Reading a nanobody interface with a PqqD family chaperone

The target is a lasso peptide biosynthesis PqqD family chaperone from Gammaproteobacteria: MSELTLDCKLRRKPDQIFTDMDGDTVMMVPETGNYFGISGTGSRIWELLEAPQSITDIVEQICNEYEVTEQQCQQDTLSFCQSLVDNQLVDIQS

The starting binder is a 126-residue nanobody, numbered sequentially rather than by an antibody scheme: QVQLVESGGGLVQAGGSLRLSCAASGNSFDVYLMGWYRQTPGSQRELVATIYVRNNNYAGNTNYVDSVKGRFTISGDNAKNTVYLQMSSLKPEDTAVYYCNLLKFLTYHGDPGNYWGQGTQVTVSS

The predicted pose of the binder on its target:
Amino acid sequence: MSELTLDCKLRRKPDQIFTDMDGDTVMMVPETGNYFGISGTGSRIWELLEAPQSITDIVEQICNEYEVTEQQCQQDTLSFCQSLVDNQLVDIQS
Amino acid sequence: QVQLVESGGGLVQAGGSLRLSCAASGNSFDVYLMGWYRQTPGSQRELVATIYVRNNNYAGNTNYVDSVKGRFTISGDNAKNTVYLQMSSLKPEDTAVYYCNLLKFLTYHGDPGNYWGQGTQVTVSS
């Protein structure tokens, strides 16, 4: 898989089956009955990705809430988004 | 690093009871889903029951497959990092290998994880 950059745009894959569980997101894989979960700030990013978002846009919307350097917040956001791509939960847009 | 150890399986007559335990070691997660699955030879693993854990307390969110509702109860002891499956009114069709599962949620600061135990055999004779 290509390594993500701040300019990459992402969007949730269509037809995901998921539900809210006390602010967290739980998805079920129909073929196996296995679950996948997203929690905390990740659930907020999941919500934003209903529409196409660049990683720069996500950083601007999320990182004011963390008490870390902007650089660390960017890296955490990149890492989280890479996990979404690696788990085939989002598409990379052109 | 996360290890799940099941115990409590065995041979029991129909109508009987068993309690399965799953001890989790290496788990320091704040939010996760634990559960039990079962499998017979030649079939896919089937979900049996799950329990949602948040902030060191069980959230009270449990789910069961329809075939075990009213007979099986999932619970947990957060202080011992252990979940239990109390099985009652057992039927021969409950015979299977039961696997403990821990699903670590994808968080902003951590990758997801999906961990399985080695399984414990439950055999229900008629």

The site on the target includes strand residues M21, D24, V26 and G33 to I38, loop residues D22 and S39, and helical residues T41, I45, D76, T77, F80, S83 and L84. Every structure and effect on binding here is a computed prediction, not a measurement. Each variant carries substitutions in the binder and is compared with the parent, the best design so far.

Q: Is L106Y, in CDR3, better, worse or a tie?

A: Worse, by prediction. The parent's leucine sits against target F36, I38, F80, S83 and L84, while its backbone hydrogen-bonds to G37 and S39. The variant cannot be placed reliably, perhaps because tyrosine is too bulky here.

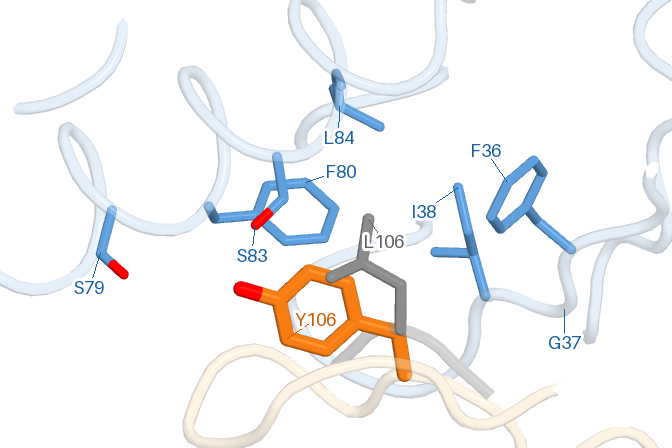
L106Y near target F36, I38, F80 and L84, with the old side chain gray, the new one orange and target residues blue. Dashes in these pictures mark polar contacts in a single prediction; the description keeps to bonds found in a majority of the models.

Q: What do Y108N and H109Q, both in CDR3, do to target engagement?

A: They are predicted to weaken it. Y108 covers target T41, I45, D76, T77 and F80 and hydrogen-bonds to C73 and T77, while H109 bonds to D76. No dependable pose emerges. Losing the ring's nonpolar surface may matter, but either substitution could be responsible.

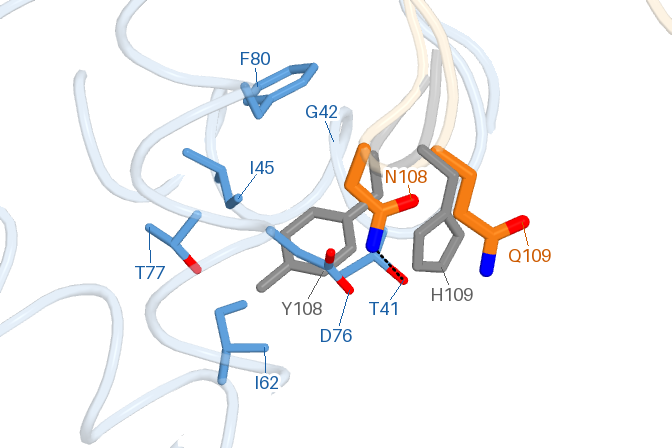
Y108N and H109Q with target T41, I45, D76, T77 and F80.

Q: Do L33T in CDR1 and Y52D in CDR2 make a better, worse or equivalent binder?

A: A worse one, as modelled. L33 touches target Y35, and Y52 hydrogen-bonds to D24 and the M21 backbone. The variant's placement is uncertain. An aspartate facing D24 could be repelled, though the pair is not separated.

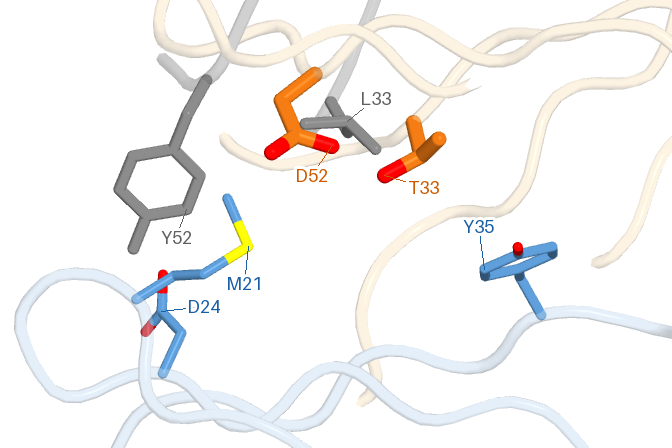
Y52D and L33T with target M21, D24 and Y35.

Q: Can we order Y108L with P112G, both in CDR3, without fear of losing binding?

A: On the prediction, yes: binding should improve, and this becomes the parent. Leucine gives up tyrosine's hydrogen bonds but keeps target T41, I45, D76 and F80 and reaches Y66, suggesting that nonpolar packing suffices. G112 loses proline's contact with F36, and L33 leaves Y35. Meanwhile binder T107 meets S39 and N114 bonds to the Y35 backbone. Neither substitution can take sole credit.

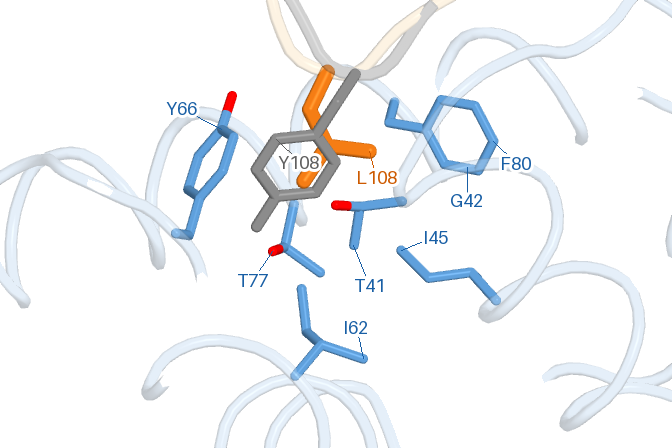
Y108L with target T41, I45, Y66 and F80.

Q: True or false: L103V, in CDR3, binds less tightly than the parent?

A: False; it is predicted to bind more tightly and is carried forward. Valine touches target Y35 and F36, as leucine does. Binder L33 and T50 now pack against Y35, although N114 loses its hydrogen bond. The shorter side chain may let its neighbours settle closer.

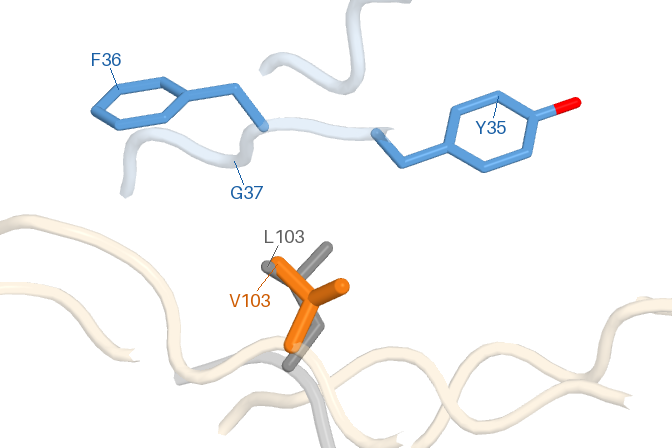
L103V with target Y35, F36 and G37.

Q: Plainly, does V31L in CDR1 help or harm?

A: It harms predicted binding severely. Valine only grazes target D24 and S39, whereas leucine presses on S39. Binder N114 gains contacts with N34 and Y35, but T50 leaves Y35 and Y52 loses its bond to M21. Extra bulk with no polar group may shift the binder unfavorably.

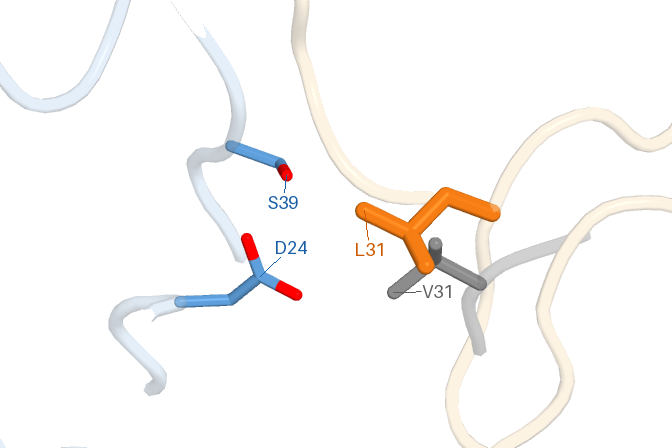
V31L with target D24 and S39.

Q: Better, worse or a tie for V31H with G113Y in CDR3?

A: Better, as computed, making this the new parent. Histidine hydrogen-bonds to target D24 and S39, which valine cannot do. Binder N114 regains its bond to Y35, while R54 loses its salt bridge to D24. Position 113 makes no lasting target contact before or after, so histidine is the likelier contributor, though it is not isolated here.

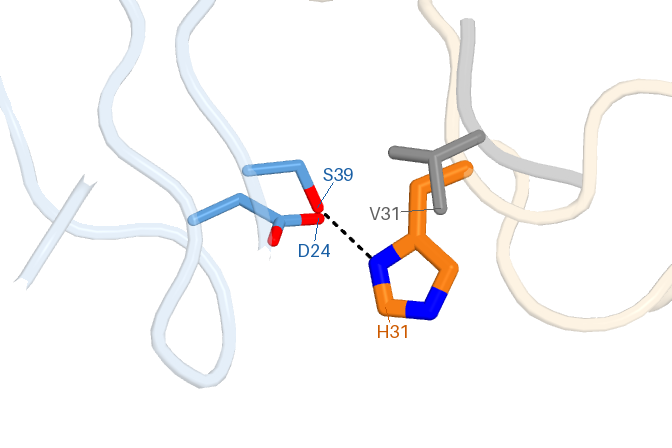
V31H with target D24 and S39.

Q: What should we expect from Y52F with L108N?

A: Much weaker predicted engagement. Phenylalanine lacks the hydroxyl with which Y52 can bond to target M21 and D24, and asparagine brings a polar group to I45 and F80. With no reliable pose, either loss is a plausible cause.

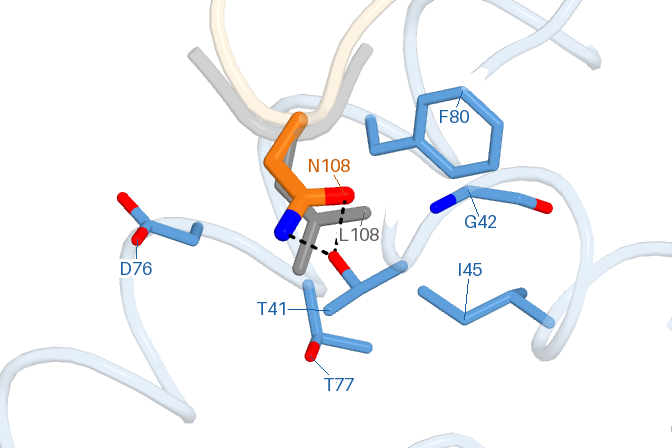
L108N with target T41, I45, D76 and F80.

Q: Is L108D a better, worse or equivalent binder?

A: Far worse in the model, with no convincing placement. Leucine lies against target T41, I45, D76 and F80. Aspartate probably pays twice, burying a charge on nonpolar surface and bringing it near the like charge of D76.

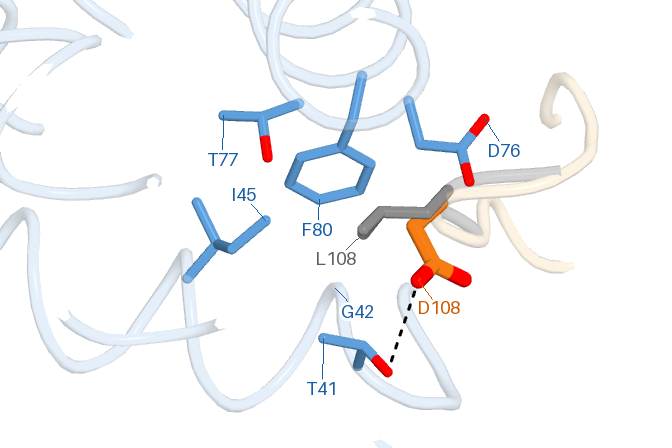
L108D with target T41, I45, D76 and F80.

Q: Is H31F safe to order?

A: No, binding is expected to drop. Phenylalanine touches target S39 but loses both of histidine's hydrogen bonds and its packing on D24. A ring alone seems insufficient; the polar nitrogens appear to count.

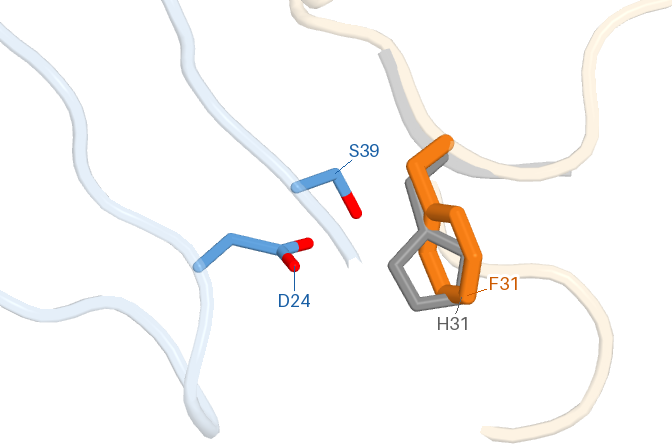
H31F with target D24 and S39.

Q: True or false: V103T with N114P, in CDR3, weakens binding?

A: True, and by a large predicted margin. Threonine puts a hydroxyl where valine meets target Y35 and F36, and proline cannot donate a hydrogen bond to the Y35 backbone as N114 can. The pose is unresolved, and either could be the cause.

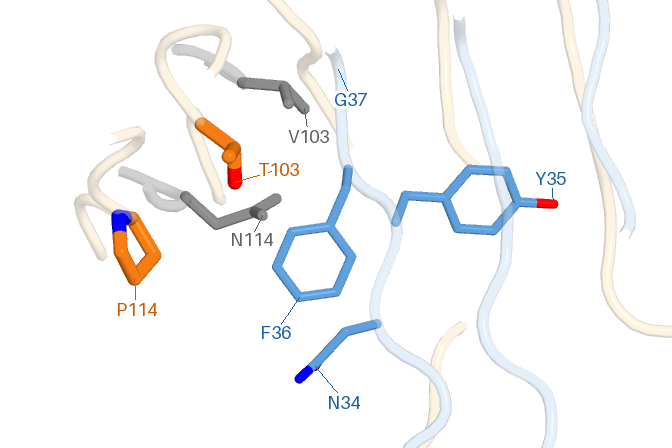
V103T and N114P with target N34, Y35 and F36.

Q: Do V103F and T107D, in CDR3, help or harm?

A: They do great harm, by prediction, leaving no trustworthy pose. Phenylalanine may crowd target Y35 and F36, consistent with valine outperforming leucine. Aspartate also adds charge where T107 touches S39, so size is only one explanation.

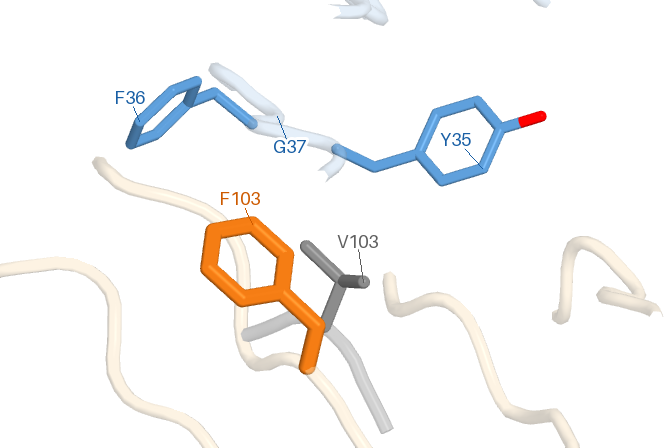
V103F with target Y35, F36 and G37.

Q: Better, worse or a tie for F105G with L108M, both in CDR3?

A: Much worse, as modelled, and without a settled pose. F105 spans target D24, V26, G37, I38 and S39, and glycine removes that whole side chain. Methionine keeps position 108 nonpolar, making the missing ring the likelier but unproven cause.

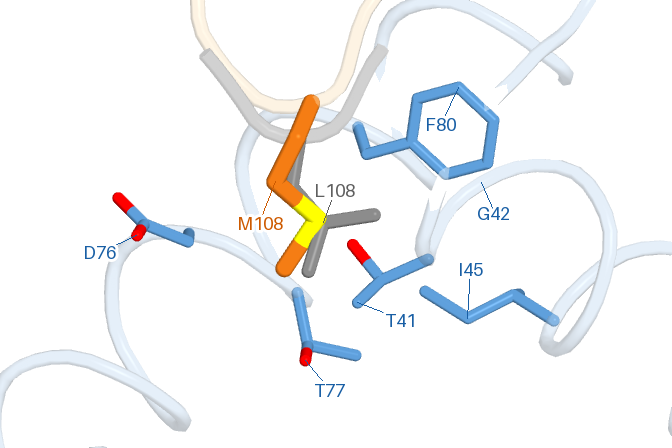
L108M with target T41, I45, D76 and F80.

Q: How do F105V and L106I affect engagement?

A: It is predicted to fall sharply, and the placement is unreliable. Valine offers less surface than the ring lying across target V26 and G37. Both new residues branch close to the backbone, which might disturb the pairing of position 106 with G37 and S39.

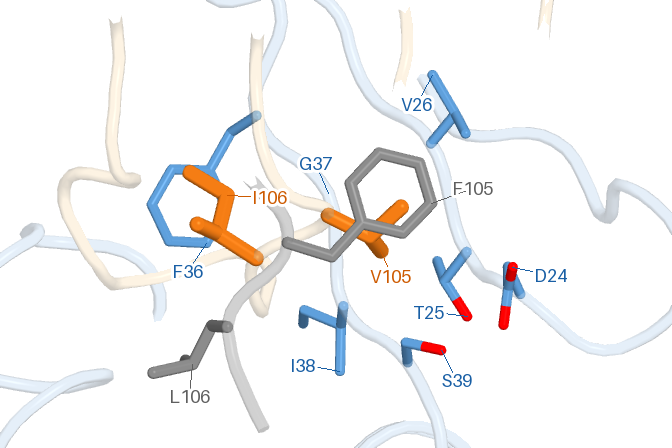
L106I and F105V laid onto the parent's pose, with target D24, V26, F36, G37, I38 and S39.

Q: Is H31T with L106A better, worse or equivalent?

A: Worse, by computation. Threonine only brushes target D24, losing histidine's hydrogen bonds. Alanine keeps the backbone bonds to G37 and S39 and touches F36, but no longer reaches I38, F80, S83 or L84. Binder N114 gains a contact with N34. Both side chains look too short, though their costs cannot be separated.

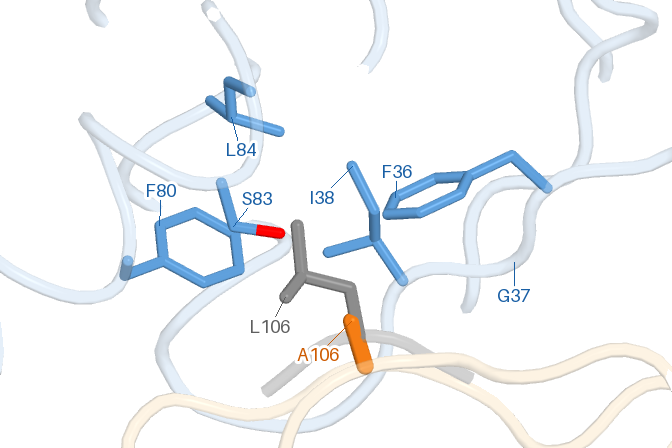
L106A with target F36, I38, F80, S83 and L84.

Q: Can we order L106P with D111T, in CDR3, and keep binding?

A: No, a steep drop is predicted, with no credible pose. Proline lacks the backbone NH that leucine offers for pairing with target G37 and S39. D111 only skims S83, so proline is the stronger suspect.

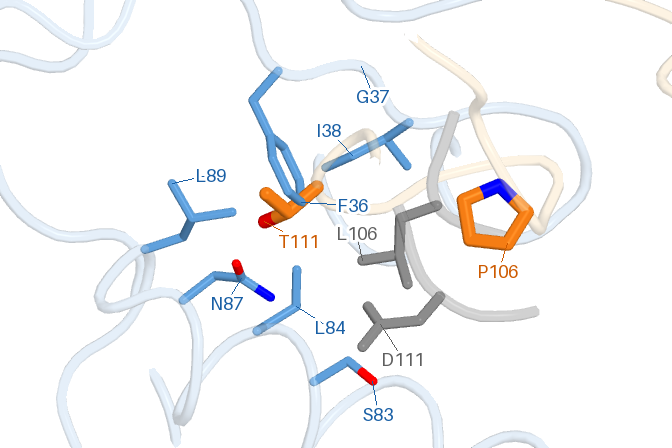
L106P and D111T laid onto the parent's pose, with target F36, G37, I38, S83 and L84.

Q: True or false: H31G with R54Q, in CDR2, binds less tightly?

A: True, far less tightly by prediction. Glycine removes the side chain bonding to target D24 and S39, and neutral glutamine cannot replace the salt bridge that R54 now makes with D22. No firm pose remains, and both losses may contribute.

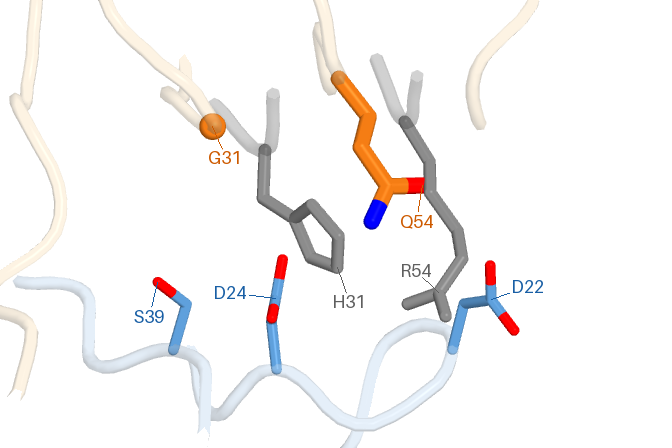
R54Q and H31G with target D22, D24 and S39.

The best design carries V31H, L103V, Y108L, P112G and G113Y. It is predicted to be far better than the start, with moderate confidence in its interface: QVQLVESGGGLVQAGGSLRLSCAASGNSFDHYLMGWYRQTPGSQRELVATIYVRNNNYAGNTNYVDSVKGRFTISGDNAKNTVYLQMSSLKPEDTAVYYCNLVKFLTLHGDGYNYWGQGTQVTVSS

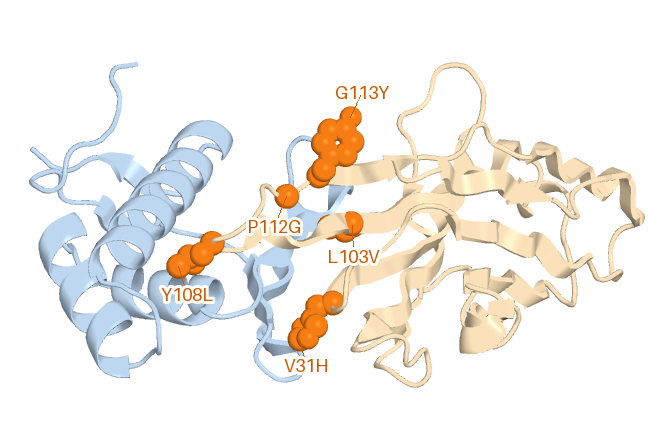
The whole final complex, with the target pale blue, the binder pale orange and side chains that differ from the start as orange spheres.

For this target, the predictions favor a largely nonpolar CDR3 core. Binder F105 lays a ring across target V26 and G37, L106 fits among F36, I38, F80 and L84 while pairing its backbone with G37 and S39, and L108 covers I45 and F80. Compact valine suits position 103, with binder L33, L47 and T50 joining it around target Y35.

Beside this core, they favor polar partners: binder H31 for target D24 and S39, Y52 for M21 and D24, R54 for D22, and N114 for the Y35 backbone. The clearest things to avoid are aspartate at 108, tyrosine at 106, and leucine or phenylalanine at 31. Paired substitutions also caution against shrinking 105, putting proline at 106 or 114, and placing an acid opposite D24.